# Antibody Fv design against UPF0235 protein SAMN05444272_3700

Target sequence: MSGAAKPWRLSGDDILIDVRLTPKAAKDGVDGLEILSDGRPVLKARVRAVPEKGAANKALTQLMAKTLGLPKSAVALDSGSTSRLKTLRIANPDADTQAQLDALCAEPSS

Starting Fv (heavy and light chains, each numbered sequentially): VH: QVQLKESGPGLVAPSQSLSITCTVSGFSLDDYNIHWVRQPPGKGLEWLGIIFVIGLPVYDSALMSRLSISKDNSKSQVFLKMNSLQSTDTAMYYCASYDAESKAGLQYWGQGTLVTVSA VL: DVLMTQTPLSLPVSLGDQASISCRSSQILLFSNSNTRLEWYLQKPGQSPKLLIYKVSNRYSGVPDRFSGSGSGTDFTLKISGVEAEDLGVYYCFQATQIPKTFGGGTQLEIK

The two are predicted to dock like this:
């Protein structure tokens, strides 16, 4: 039960990030850390895109790439294609990637 | 054409605060991280911190208690604030931009602004 | 924090000489994807620093072929084959592999 709650972890050479997605939102955005009722940490994200035919998934990966300053090809959906709880995979991460994720997790939504 | 320009107070008294504005053009602060670097006269370069595109800063560990970096994307401005100035804070202050996609280092630098901390 | 130690502090040369500048980190500069973000900069008098080399060995656009970077782990080297007058100034290594990012202390390349 111990340790700092964070929604991301190393997986081999990649980073995995757990995200709760809200589609059909008023604006795109990454809103920070949320601890789910079962204790799991996730990043909250919102996209304008509708949750149809992968549009919300594509919007999420593009939003995350933009937020982290990465090429679109560096961020992919790892799991959760039909779920609002998703895991993203980041290829080729570096210390800036980690620092941005840690900063996103340290600041409340504002 | 990419440009960064620092504007600061010049002379500041000890124990006071420093505020420097980095004005950028030729790119959007929605797309680029901005670093702050300083250089005391006759000495080496010192990394101070970064503000990411998401608007969140990370600082050098020794300076983080005195340092604040923020930005206003609509004005194309990045701000550095440092409290409790000492004579050792006398330096040329630079902002520099980093293409996060290519990760090819600090490609664009401002001209720098000299801040002198003197009684 | 990663300490970057450059040697020598001052490097006098004749034009046309080869120059070699060493940069050593206090920790191995390796991230999970085996990328090392070790960069070299030249600062001429009265100017802002200019990027020369990134990711250990890649020359930035417009940087002459006489500049080469190498190294791994904790030991990195910048070499300049056939030093020209425009190469004079202070050279800095910079590690961006870990936060906080850190510069070396600088090496002044100057004429004998």

The structures and effects on binding described here are a model's predictions, plausible but never measured.

## Heavy D30S/F52P/Y98R

Heavy Phe52, in CDR-H2, packed against Asp96, Ala99 and Gln100 on a target helix. Heavy Asp30 grazed target Lys66, and heavy Tyr98 had no consistent contact.

The mutant was inferior to the starting baseline by the score and could not be placed reliably. Replacing the aromatic ring with a backbone-constraining proline may have hurt, but the three changes could not be separated.

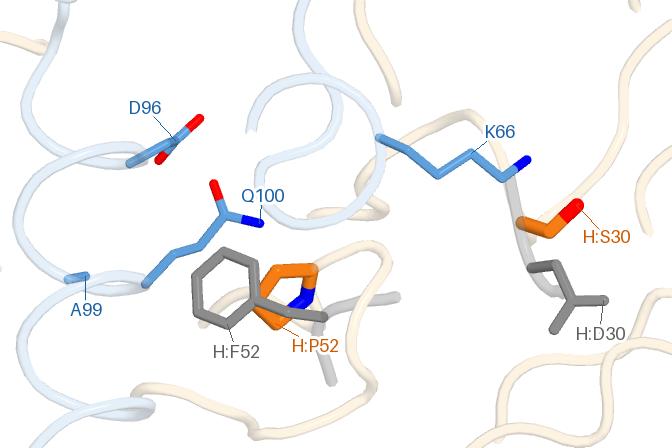
Heavy F52P/D30S near target Lys66, Asp96, Ala99 and Gln100, with old side chains gray, new ones orange and target residues blue. Here and below, any dashes link polar atoms that lie close in one sampled model; the text goes by what most predictions agree on, which may be fewer bonds.

## Heavy F52G/L56P, light S32F

Heavy Phe52 and Leu56 lay along the same target helix, the leucine against Ala103 and Glu107. Light Ser32 brushed target Leu10, Asp13 and Pro93.

By the score this combination was inferior, and its binding mode was uncertain. Glycine and proline probably stripped packing surface from CDR-H2, while phenylalanine may have crowded CDR-L1.

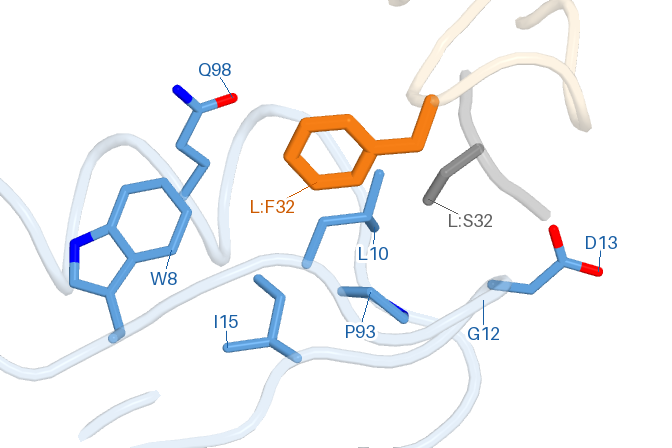
Light S32F near target Leu10, Asp13 and Pro93.

## Light N33S

Light Asn33, in CDR-L1, packed against target Asn92 and hydrogen-bonded to the loop backbone at Asn92 and Pro93.

Serine proved superior by the score and entered the baseline. It only grazed target Asp13, but light Asn35 gained a hydrogen bond to the target Pro93 backbone. Heavy Asp31 lost its salt bridge to target Lys66, and heavy Ala100 left target Gly69. The smaller residue may have let the loop settle, though the contacts alone did not explain the gain.

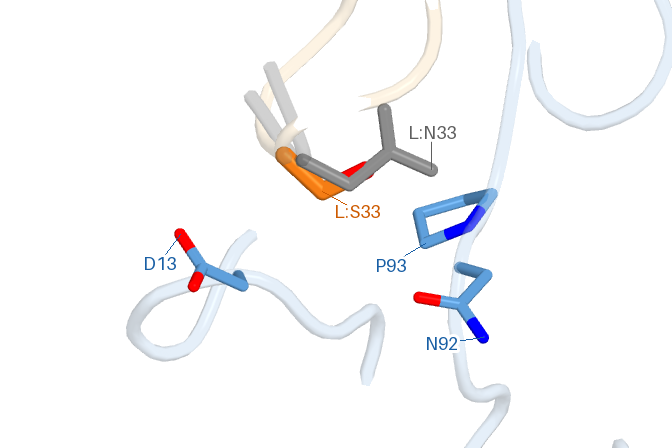
Light N33S with target Asp13, Asn92 and Pro93.

## Heavy F52K/V58I, light F31K

Light Phe31 covered target Pro93, Asp94 and Ala95, where a loop enters the helix contacted by heavy Phe52. Heavy Val58 had no regular partner.

The score rated this mutant far inferior, and no dependable pose emerged. Although the target patch is acidic, two flexible lysines were probably poor substitutes for the rings' packing surfaces.

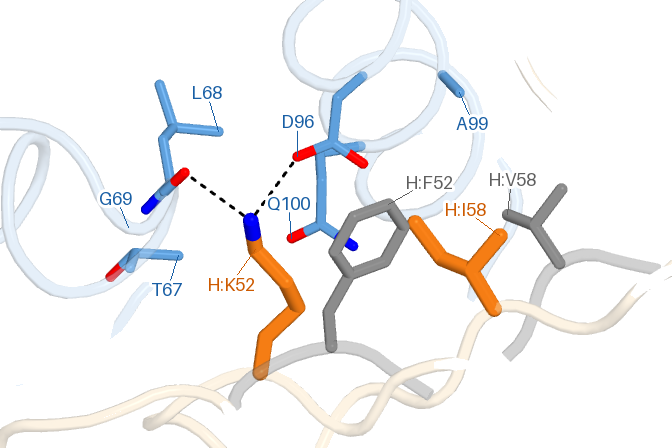
Heavy F52K/V58I near target Asp96, Ala99 and Gln100.

## Heavy F52Y

This change added a hydroxyl to the heavy Phe52 ring, which rested on target Asp96, Ala99 and Gln100.

The mutant was superior by the score and became the baseline. Tyrosine kept all that packing and added a hydrogen bond to target Asp96. The likely advantage was a polar partner for the carboxylate at no cost in aromatic surface.

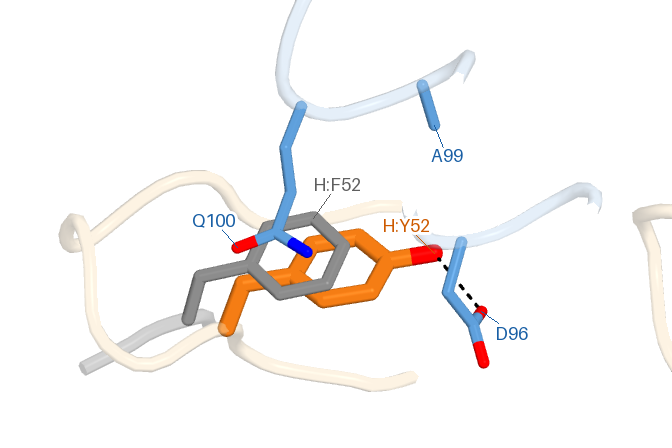
Heavy F52Y with target Asp96, Ala99 and Gln100.

## Light F31I

In the baseline, light Phe31 lay across target Pro93, Asp94 and Ala95.

Isoleucine was inferior by the score. It retained target Asp94 and Ala95 but not Pro93. Light Asn35 also lost its backbone hydrogen bond to that proline, while light Ser32 gained packing on target Asp13. A side chain that branches close to the backbone may have fitted this spot awkwardly.

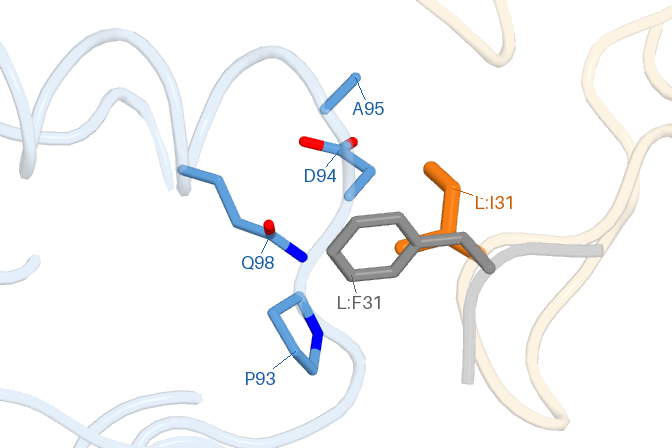
Light F31I with target Pro93, Asp94, Ala95 and Gln98.

## Heavy Y52E/K103Y, light F31L

Heavy Tyr52 hydrogen-bonded to target Asp96, heavy Lys103 in CDR-H3 formed a salt bridge with target Asp94, and light Phe31 covered target Pro93 through Ala95.

The result was far inferior by the score, with no trustworthy placement. Adding a carboxylate and removing a positive charge opposite two aspartates plausibly created an electrostatic mismatch.

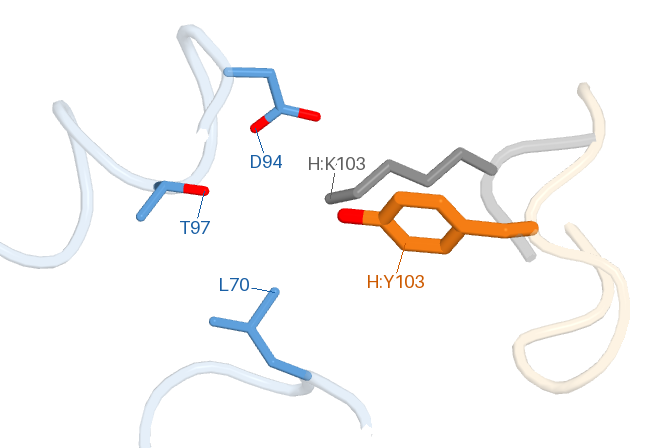
Heavy K103Y near target Leu70, Asp94 and Thr97, with the mutant laid onto the earlier design's pose.

## Heavy Y52H/V53H

Heavy Tyr52 contacted target Asp96, Ala99 and Gln100. Neighboring heavy Val53 lightly touched target Lys66, Thr67, Gly69 and Gln100.

The histidine pair was far inferior by the score. Heavy His53 hydrogen-bonded to the backbone of target Lys66 and Thr67 and packed on Leu68, and light Ser32 reached target Asp13. Heavy His52, however, kept only target Gln100. Losing Asp96 may have outweighed the new bonds, though neither change was tested alone.

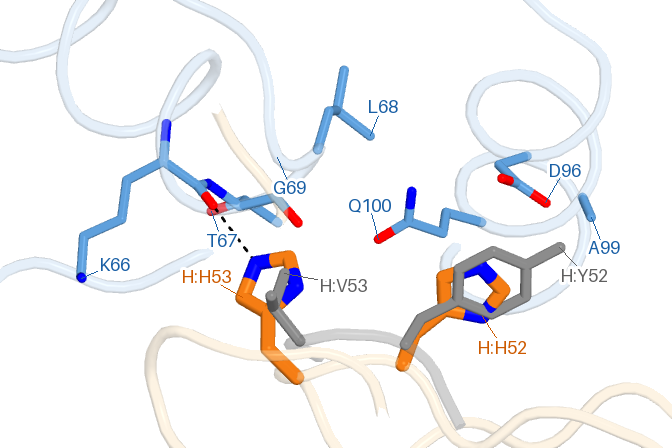
Heavy Y52H/V53H with target Lys66, Thr67, Leu68, Asp96 and Gln100.

## Light F31R

Here arginine replaced the light Phe31 ring that sat on target Pro93, Asp94 and Ala95.

The score marked it as inferior. Arginine hydrogen-bonded to the target Pro93 backbone but gave up the ring's packing and formed no salt bridge. Light Ser33 and Asn35 lost hydrogen bonds to target Asp13 and Pro93, respectively, while heavy Leu56 gained target Ala99. The site appeared to prefer a largely nonpolar side chain.

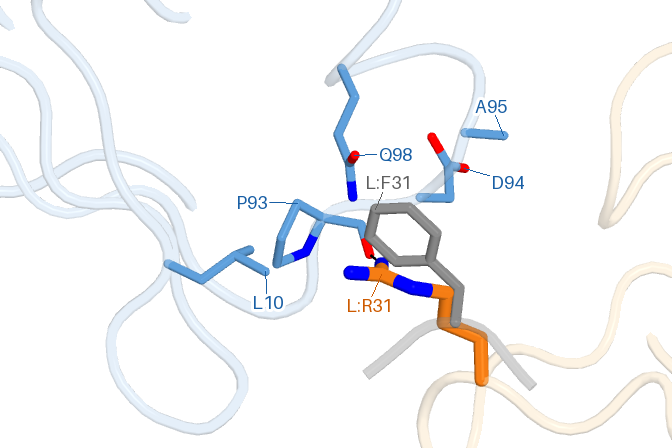
Light F31R with target Pro93, Asp94, Ala95 and Gln98.

## Heavy V53L, light I99L

Heavy Val53 made only glancing contacts, mostly around target Lys66 through Gly69. Light Ile99, in CDR-L3, packed against target Ala95.

Together the leucines were superior by the score, and both were carried forward. Heavy Leu53 packed on target Gly69, light Leu99 kept target Ala95, and heavy Leu56 added target Ala99. A closer nonpolar fit was a plausible reason, but neither change could be credited individually.

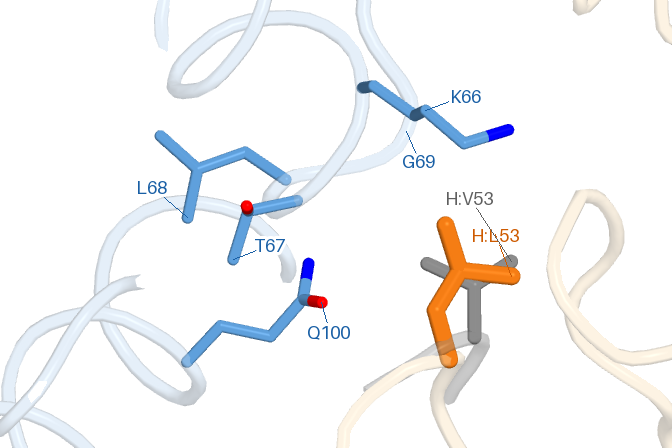
Heavy V53L with target Lys66, Thr67, Gly69 and Gln100.

## Heavy Y98T, light S34A/Q98L

Light Ser34 hydrogen-bonded to target Asp13, and light Gln98 skimmed target Ala95. Heavy Tyr98 made no lasting contact.

This mutant replaced the baseline, being superior by the score. Light Ala34 packed on target Asp94, while the other two positions stayed peripheral. Heavy Leu56 gained target Gln100, and heavy Glu101 gained target Leu70 and Pro71. Heavy Tyr52 lost target Ala99, and light Asn35 lost its bond to target Pro93. These scattered shifts suggested a reseating of the Fv, with no single identifiable cause.

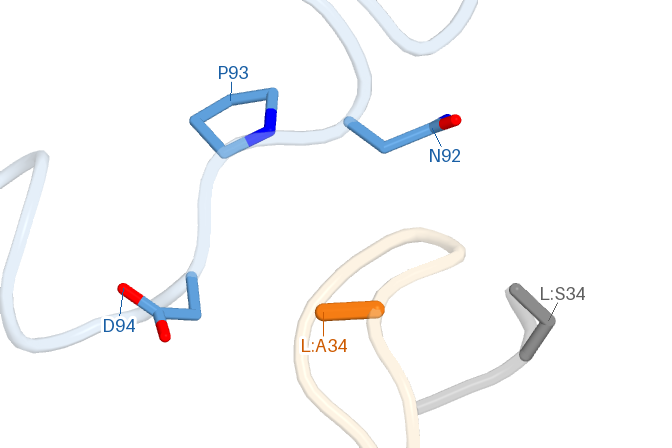
Light S34A with target Asn92, Pro93 and Asp94, with the old binder laid onto the new pose.

## Heavy Y52V, light F31L/L99F

Heavy Tyr52 engaged target Asp96 and Gln100, light Phe31 now spanned target Pro93 through Ala95 plus Gln98, and light Leu99 rested on target Ala95.

By the score, the mutant was far inferior. Heavy Val52 kept only target Gln100, which heavy Leu56 lost, and light Leu31 kept only target Ala95. Light Phe99 packed on target Asp96 and Ala99, and heavy Lys103 on target Asp94. That new packing probably could not replace tyrosine's ring and hydrogen bond.

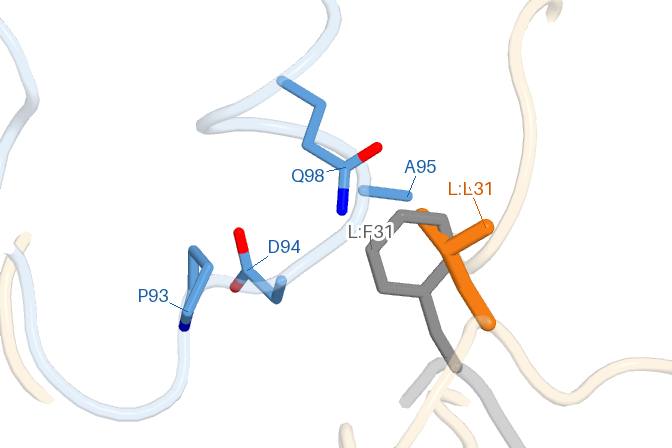
Light F31L with target Pro93, Asp94, Ala95 and Gln98.

## Heavy Y52H/L53R, light F31L

Heavy Tyr52 held target Asp96 and Gln100, and light Phe31 covered the start of that helix. Heavy Leu53 by now only brushed target Lys66, Thr67, Gly69 and Gln100.

The combination was far inferior by the score, and its pose was unresolved. Histidine may again have failed to reach target Asp96, and arginine near target Lys66 may have added repulsion.

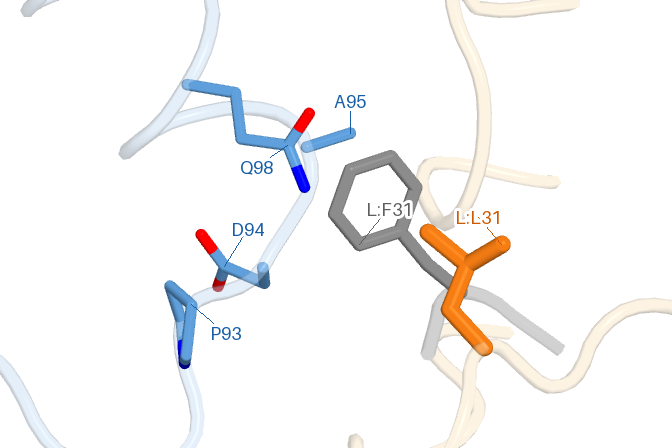
Light F31L near target Pro93, Asp94, Ala95 and Gln98.

## Light F31L

On its own, this change replaced the light Phe31 ring touching target Pro93, Asp94, Ala95 and Gln98.

The mutant was comparable by the score, and the baseline kept phenylalanine. Leucine packed only on target Asp94, while light Ser33 and Ala34 lost packing on target Asp13 and Asp94, respectively. The contacts did not explain this tolerance. It did suggest that the large losses in earlier F31L combinations came mainly from the accompanying changes.

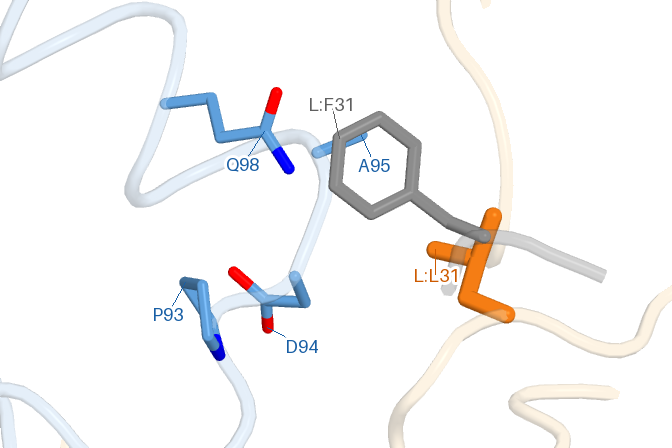
The single change light F31L with target Pro93, Asp94, Ala95 and Gln98.

## Heavy N33W/P57A, light F31Y

Neither heavy Asn33, in CDR-H1, nor heavy Pro57 consistently reached the target. Light Phe31 packed on target Pro93, Asp94, Ala95 and Gln98.

The score rated the mutant superior, and all three changes joined the baseline. Heavy Trp33 packed against target Asp96, light Tyr31 preserved the phenylalanine's contacts, and heavy Ala57 remained uninvolved. The light Ser33 backbone gained a hydrogen bond to target Asn92. Tryptophan may have filled unused space, although its contribution was not isolated.

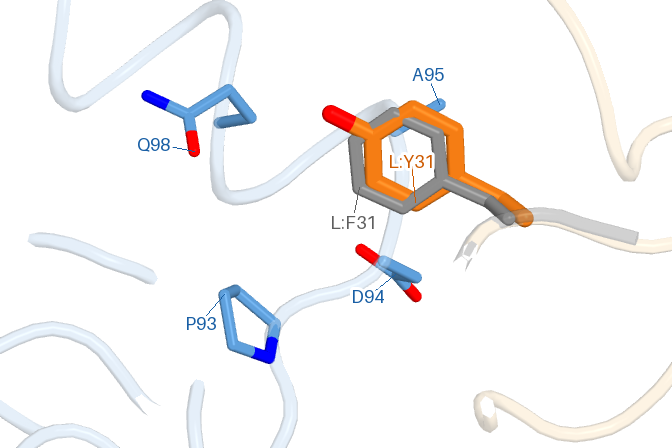
Light F31Y with target Pro93, Asp94, Ala95 and Gln98.

## Heavy W33F/K103V, light A34T

Heavy Trp33 packed on target Asp96. Target Asp94 formed a salt bridge with heavy Lys103 and touched light Ala34.

The mutant was inferior by the score and was not kept. Heavy Phe33 contacted target Gln100 instead, heavy Val103 had no stable partner, and light Thr34 merely grazed target Asp13. Light Ser33 lost its bond to target Asn92. Heavy Tyr52 regained target Ala99, and light Tyr31 and Asn35 gained hydrogen bonds to target Gln98 and Pro93, respectively. These gains probably did not offset the contacts lost at the two aspartates.

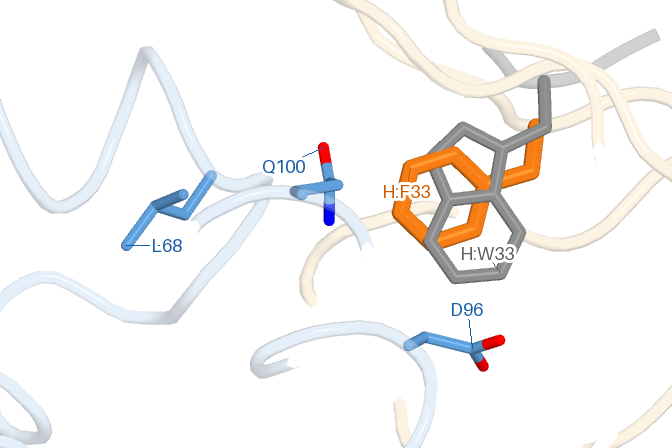
Heavy W33F with target Leu68, Asp96 and Gln100.

## Final design

The best design carried heavy N33W/F52Y/V53L/P57A/Y98T and light F31Y/N33S/S34A/Q98L/I99L. It was far superior to the start by the score, and its interface was confidently predicted.

Final sequence: VH: QVQLKESGPGLVAPSQSLSITCTVSGFSLDDYWIHWVRQPPGKGLEWLGIIYLIGLAVYDSALMSRLSISKDNSKSQVFLKMNSLQSTDTAMYYCASTDAESKAGLQYWGQGTLVTVSA VL: DVLMTQTPLSLPVSLGDQASISCRSSQILLYSSANTRLEWYLQKPGQSPKLLIYKVSNRYSGVPDRFSGSGSGTDFTLKISGVEAEDLGVYYCFQATLLPKTFGGGTQLEIK

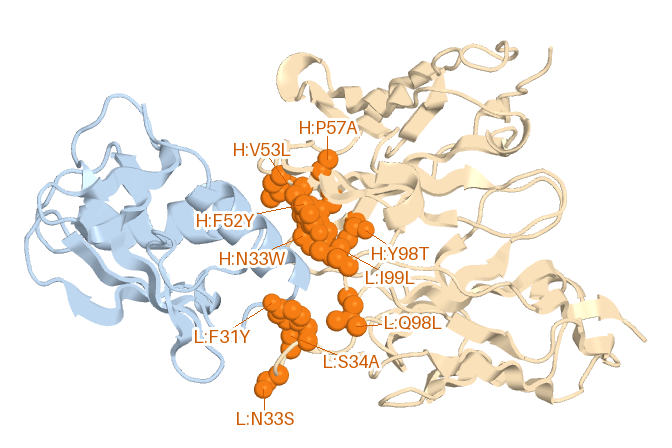
The final complex, with the target pale blue, the binder pale orange and side chains that differ from the start as orange spheres.

## What the target wants

The predictions favored positive charges and aromatic rings around target Asp94 and Asp96. Heavy Lys103 formed a salt bridge with the first, and light Arg37 and Lys101 with the second. Heavy Tyr52 hydrogen-bonded to target Asp96, with heavy Trp33 also packing against it. Tyrosine at heavy 52 had the clearest support, since it improved on phenylalanine as a single change.

Nonpolar side chains suited the rest of the helix: light Leu99 on target Ala95, and heavy Ile54 and Leu56 along target Ala99 to Leu104. Light 31 accepted phenylalanine, tyrosine or leucine where that helix begins. Small residues were favored nearby, with light Ser33 bonding to target Asp13 and Asn92, and light Ala34 touching target Asp94. At the edge, heavy Asp31 paired with target Lys66, and heavy Glu101 rested on target Pro71.

The predictions argued against isoleucine or arginine at light 31. They also disfavored anything but tyrosine or phenylalanine at heavy 52, and removing the charge at heavy 103, although those changes were tested only in combination.